# Reshaping a nanobody against ribosome-binding factor A

The target is ribosome-binding factor A from Acidobacteriota, or possibly one domain of it: MQGSGSRADRIADHIKDHVSQLLSFEVKDPAVGLLTVTHVKLTGDMGLAHVYYTLVGDEVERAKTARALDRATAFVRRRLAEDMNMRRAPDVRFHYDENVERQERVATLLQEIATERAEREKREQAETTPDDNTQ

The starting binder is a 121-residue nanobody: EVQLVESGGGLVQPGGSLTLSCAASGSNFKIGIMAWYRQAPGKKRELVAGIMLSGKAKYMDSVKGRFTISRDNAKNSVYLQMNSLRAEDTAVYYCTATASYRGTSYYRTYWGQGTLVTVSS

Numbering runs sequentially along each chain, without an antibody scheme. Every structure and every effect on binding here is a computational prediction, not a measurement.

The site centers on a target strand running from L35 to H39, with nearby loops and helices. The binder's I33, in CDR1, rests on target L34, L35 and V56, and framework residues Y37 and L47 also meet V56. CDR2 covers target S24, F25 and the loop from P30 to L34, while CDR3 reaches T36, T38 and Q103. Each variant is built on the current lead, initially the starting design, and all substitutions are in the binder.

## 1. K58N/Y107T

K58 in CDR2 hydrogen-bonds to the backbone of target P30 and lies against G33 and L34. Y107 in CDR3 covers target T36 and T38.

Computed binding is about unchanged, and the starting design stays. The nanobody docks differently, however: N58 touches target F25, while T107 hydrogen-bonds to target K16 and pairs backbones with T38. The tie therefore says little about whether the original pose can spare either side chain.

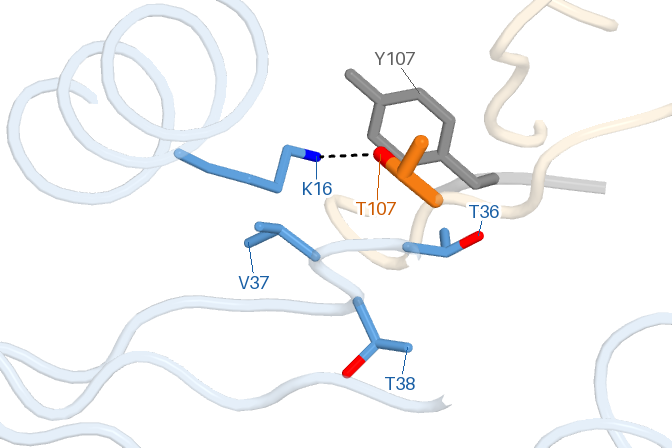
Y107T near target K16, T36, V37 and T38, with the old side chain gray, the new one orange and target residues blue. In every panel, a dashed line is a polar contact in that particular model; the text follows the consensus of the predictions, so the two can differ.

## 2. K58Y

This variant changes only K58, trading the lysine that bonds to the target's P30 backbone for an aromatic ring.

Computed binding drops sharply, and the nanobody can no longer be placed reliably. A flexible chain with a charged tip probably reaches the loop's carbonyl in a way that a rigid tyrosine cannot.

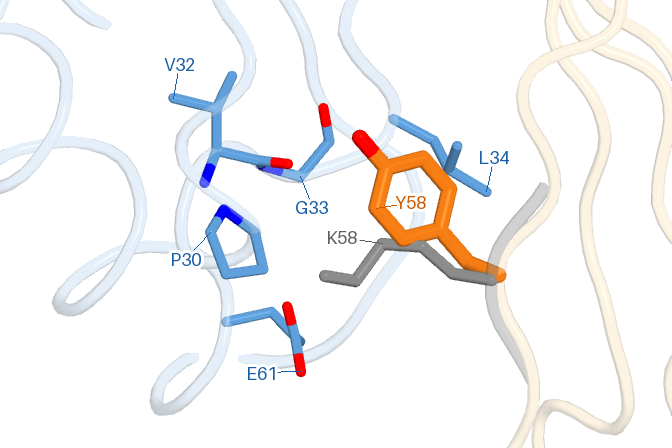
K58Y, laid onto the earlier design's pose, near target P30, V32, G33 and L34.

## 3. I33V/K58G

I33 loses one carbon from a side chain that touches target L34, L35 and V56. K58, along the target's P30 loop, loses its side chain entirely.

The pair is predicted to be very harmful, and no dependable complex emerges. Thinner hydrophobic packing, a lost hydrogen bond or both could be responsible.

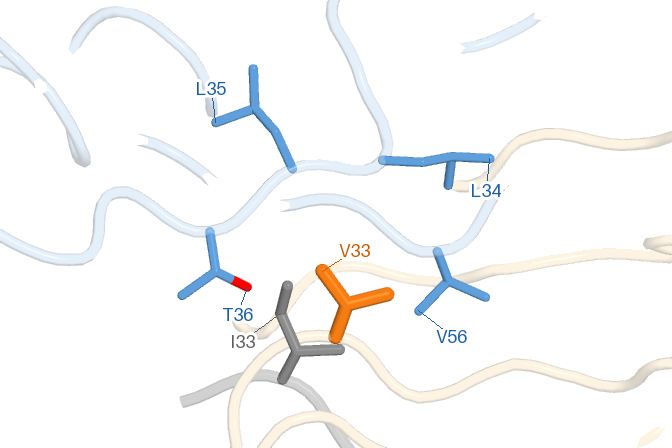
I33V beside target L34, L35, T36 and V56.

## 4. Y106V/T109G

In CDR3, Y106 leans on target Q103 and hydrogen-bonds to it, while T109 only grazes target E104. Both become smaller.

The variant badly underperforms in silico, with its docking unresolved. Valine lacks tyrosine's reach and hydroxyl, and glycine may loosen the loop, but the effects cannot be separated.

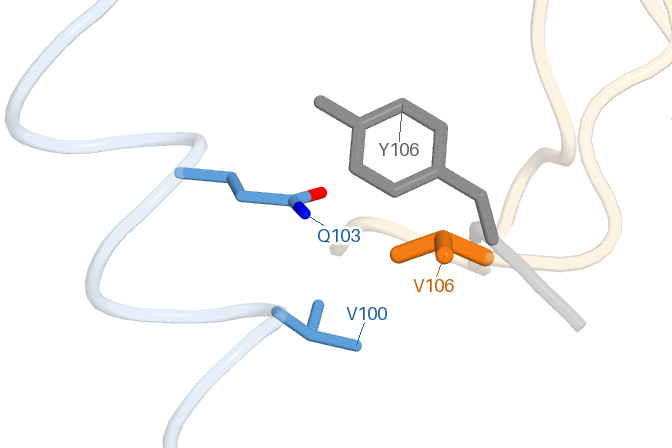
Y106V with target V100 and Q103.

## 5. Y106H

Y106, the partner of target Q103, now changes alone to a smaller ring that can still form hydrogen bonds.

This is predicted to impair binding, and the pose is uncertain. A polar ring is apparently not enough, perhaps because the contact needs tyrosine's length.

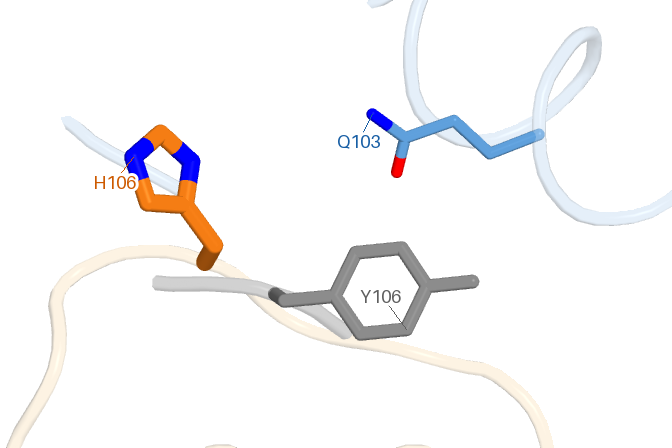
Y106H next to target Q103.

## 6. T98L/R108H

Both positions are in CDR3. T98 makes only glancing contact with target T36 and V56, and R108 has no consistent partner on the target.

Computed binding goes up, and this variant becomes the current lead. L98 settles against target T36 and T54, while H108 still has no lasting contact. Leucine plausibly fills space over the threonines' methyl groups, although neither substitution is tested alone.

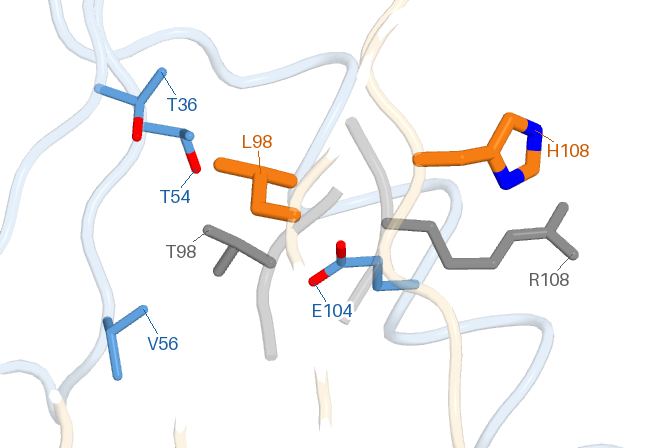
T98L/R108H with target T36, T54, V56 and E104.

## 7. S54L

S54 in CDR2 sits against target S24 and F25, both in a helix. Leucine adds branched, nonpolar bulk.

Computed binding falls steeply, leaving no trustworthy pose to explain why. Leucine's shape may fit poorly here, or the CDR2 turn may suffer from losing serine.

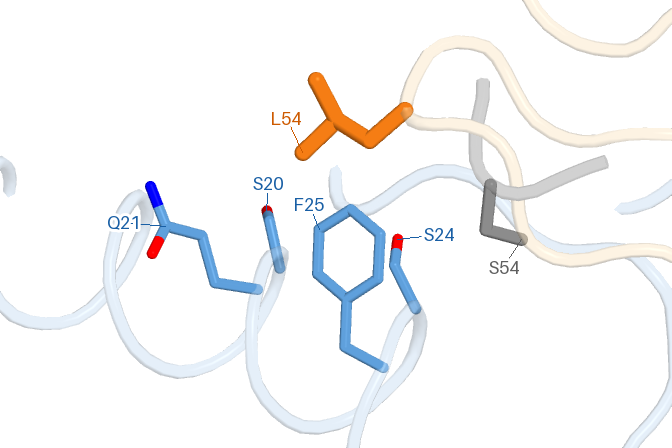
S54L facing target S20, Q21, S24 and F25.

## 8. I33P/I51F

Proline replaces I33 on the patch formed by target L34, L35 and V56. Phenylalanine replaces I51, a CDR2 residue that just brushes target L34.

Together they are predicted to impair binding severely, and the model finds no convincing arrangement. Proline removes a backbone NH and could distort CDR1, while a larger residue at 51 could crowd the nanobody's own interior.

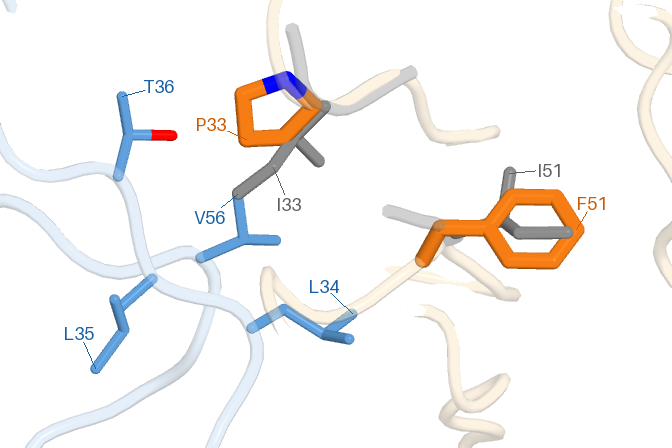
I33P/I51F, laid onto the earlier design's pose, near target L34, L35, T36 and V56.

## 9. S54F/K56R

Two CDR2 residues grow: S54, which touches target S24 and F25, and K56, which hydrogen-bonds to the backbone of target V32.

The variant outperforms the current lead in silico and replaces it. F54 lies across target S20, Q21 and F25, and R56 hydrogen-bonds to the backbones of target L23, V27, D29 and V32. Both new residues also bond to target S24 through their own backbones, as the binder's I33 now does to target T36.

Arginine's guanidinium can serve several carbonyls at once, which likely suits this spot where a helix gives way to a loop. Since S54L fares poorly, hydrophobicity alone does not explain position 54. The flat ring may fit better, or arginine may supply most of the gain.

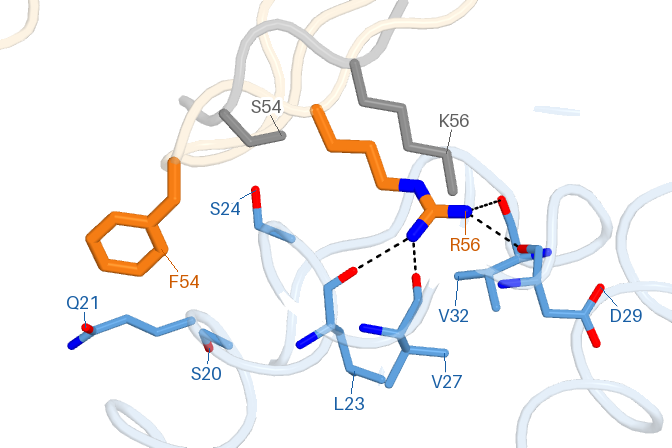
S54F/K56R among target S20, Q21, L23, S24, V27, D29 and V32.

## 10. R56L

R56, with its bonds to the target backbone between L23 and V32, becomes a nonpolar leucine.

The substitution is predicted to be highly damaging. L56 merely skims target S24 and L34, and its side chain cannot donate hydrogen bonds. As a single change, this is good evidence that the modelled interface relies on the arginine.

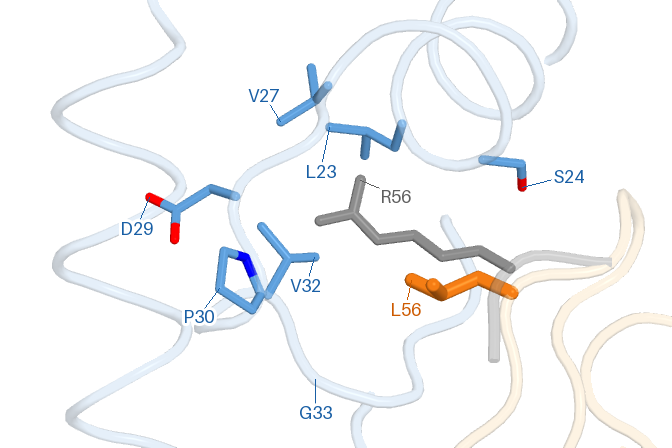
R56L beside target L23, S24, V27, D29 and V32.

## 11. S105V/Y107Q

In CDR3, S105 touches target H39, and Y107 rests on T36 and T38 of the same target strand.

Computed binding goes far down, and the binder's position becomes unclear. Glutamine may be a poor replacement for a broad ring over the threonines, though valine could also disturb the loop.

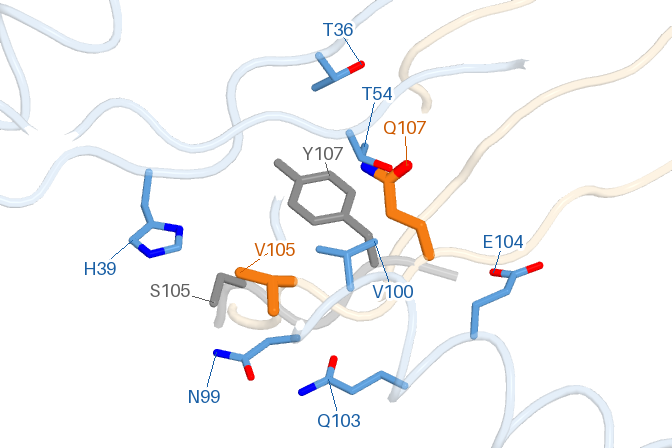
S105V/Y107Q with target T36, H39, V100 and neighboring residues.

## 12. G32D

G32 in CDR1 has no side chain and hardly reaches target T36. Aspartate adds a short acidic one.

The change is predicted to be helpful and joins the current lead. D32 presses against target T36 and hydrogen-bonds to it, probably because a short acceptor suits the threonine hydroxyl. Elsewhere, the binder's Y37 and Y107 gain contact with target V56 and V100 respectively, and I33 lets go of T36. A close approach of like charges, binder K30 and target K16, also disappears.

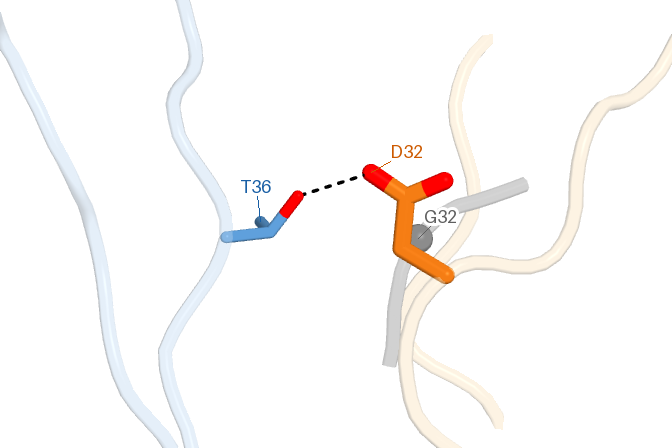
G32D alongside target T36.

## 13. L98I/A99G

In the current lead, L98 only lightly touches target T36, T54 and V56. Its CDR3 neighbor A99 has no stable target contact.

The pair is predicted to be harmless but no help, so it is not kept. I98 fits against target T54 and V56. The binder's R56 loses its bonds to target V27 and D29 and gains one to G33, so gains and losses may roughly cancel.

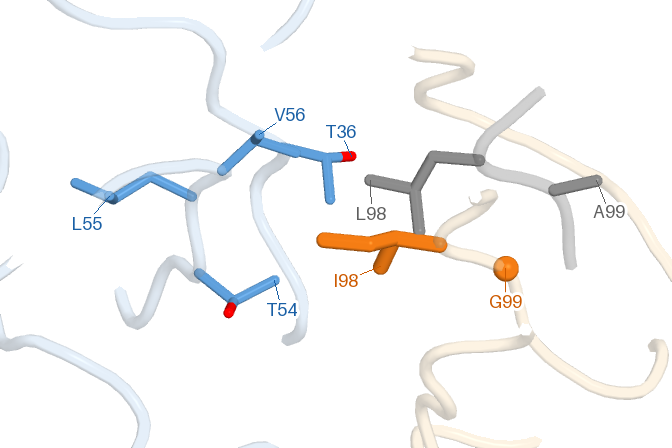
L98I/A99G near target T36, T54, L55 and V56.

## 14. M52T/H108K/T109Q

M52 in CDR2 lies on target L34 and L35. In CDR3, H108 now hydrogen-bonds to target E104, as does the backbone of T109.

The trio is predicted to improve binding and is carried forward. T52 keeps only faint contact with target L34 and L35, but K108 forms a salt bridge with target E101. Q109 makes backbone-to-backbone hydrogen bonds with target E101 and Q103, and Y107 pairs with E101 in the same way. The new CDR3 contacts probably outweigh the lost methionine packing, though no single substitution can claim the gain.

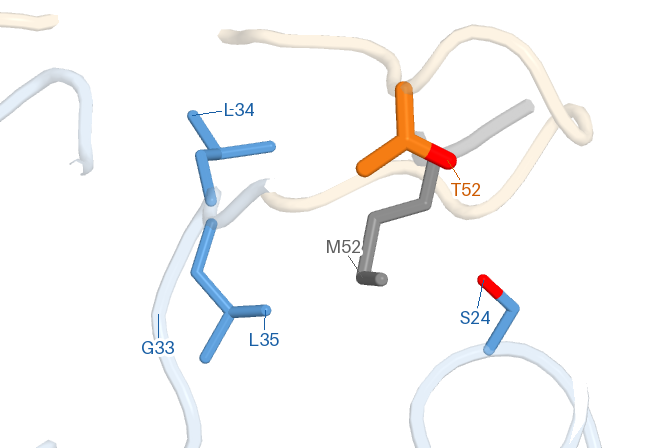
M52T near target S24, G33, L34 and L35.

## 15. D32L/R56N

D32 hydrogen-bonds to target T36, and R56 to the backbones of target D29 and V32. Both lose their charge.

This variant underperforms heavily in silico and is dropped. The pose shifts: L32 touches target T36 without a hydrogen bond, and N56 bonds to the backbone of target S24 instead of the loop. CDR3 also loses contacts with target T54, H39 and E101. Losing arginine is a likely cause, given R56L, but D32L may contribute.

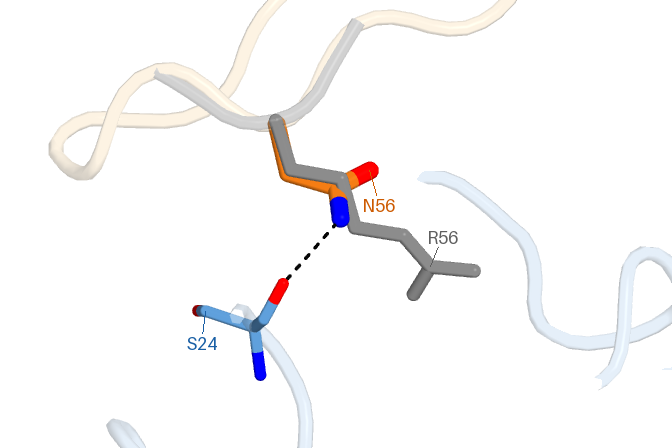
R56N near target S24, with the old binder laid onto the new pose.

## The final design

The best design is variant 14, whose computed binding is far above that of the start. It carries G32D/M52T/S54F/K56R/T98L/R108K/T109Q.

Its sequence is: EVQLVESGGGLVQPGGSLTLSCAASGSNFKIDIMAWYRQAPGKKRELVAGITLFGRAKYMDSVKGRFTISRDNAKNSVYLQMNSLRAEDTAVYYCTALASYRGTSYYKQYWGQGTLVTVSS

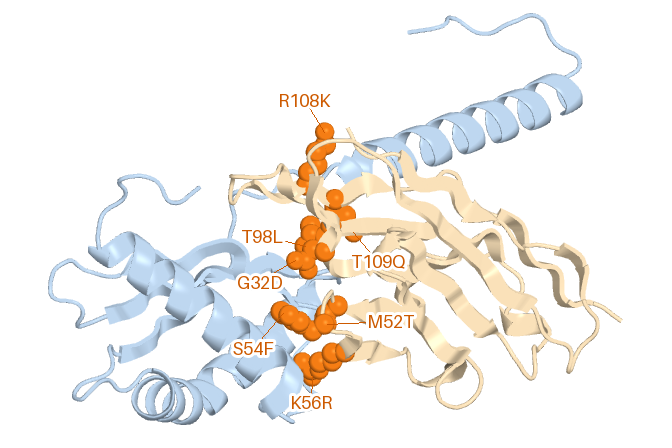
The final complex, with the target pale blue, the binder pale orange and side chains that differ from the start as orange spheres.

## What this target wants

The predictions favor long, positively charged hydrogen-bond donors facing the target backbone from D29 to V32. Arginine at binder position 56 has the clearest support, with lysine at 58 beside it. Near the target's central strand, they favor aspartate at binder position 32 to bond with T36, and isoleucine at 33 to cover L34, L35 and V56. Leucine or isoleucine appears to serve at binder position 98, and the binder's F54 fits against the helix, at least when paired with R56.

In CDR3, the favored design keeps Y106, now against target N99 and E101, and Y107, over target T36, T38 and V100. It adds a lysine at 108 opposite target E101, along with backbone pairing to E101 and Q103.

The predictions argue against shorter or nonpolar side chains at binder position 56, tyrosine at 58, leucine at 54 and smaller residues at 106. Valine or proline at 33, glycine at 58 and glutamine at 107 also look risky, though each is seen only alongside another substitution.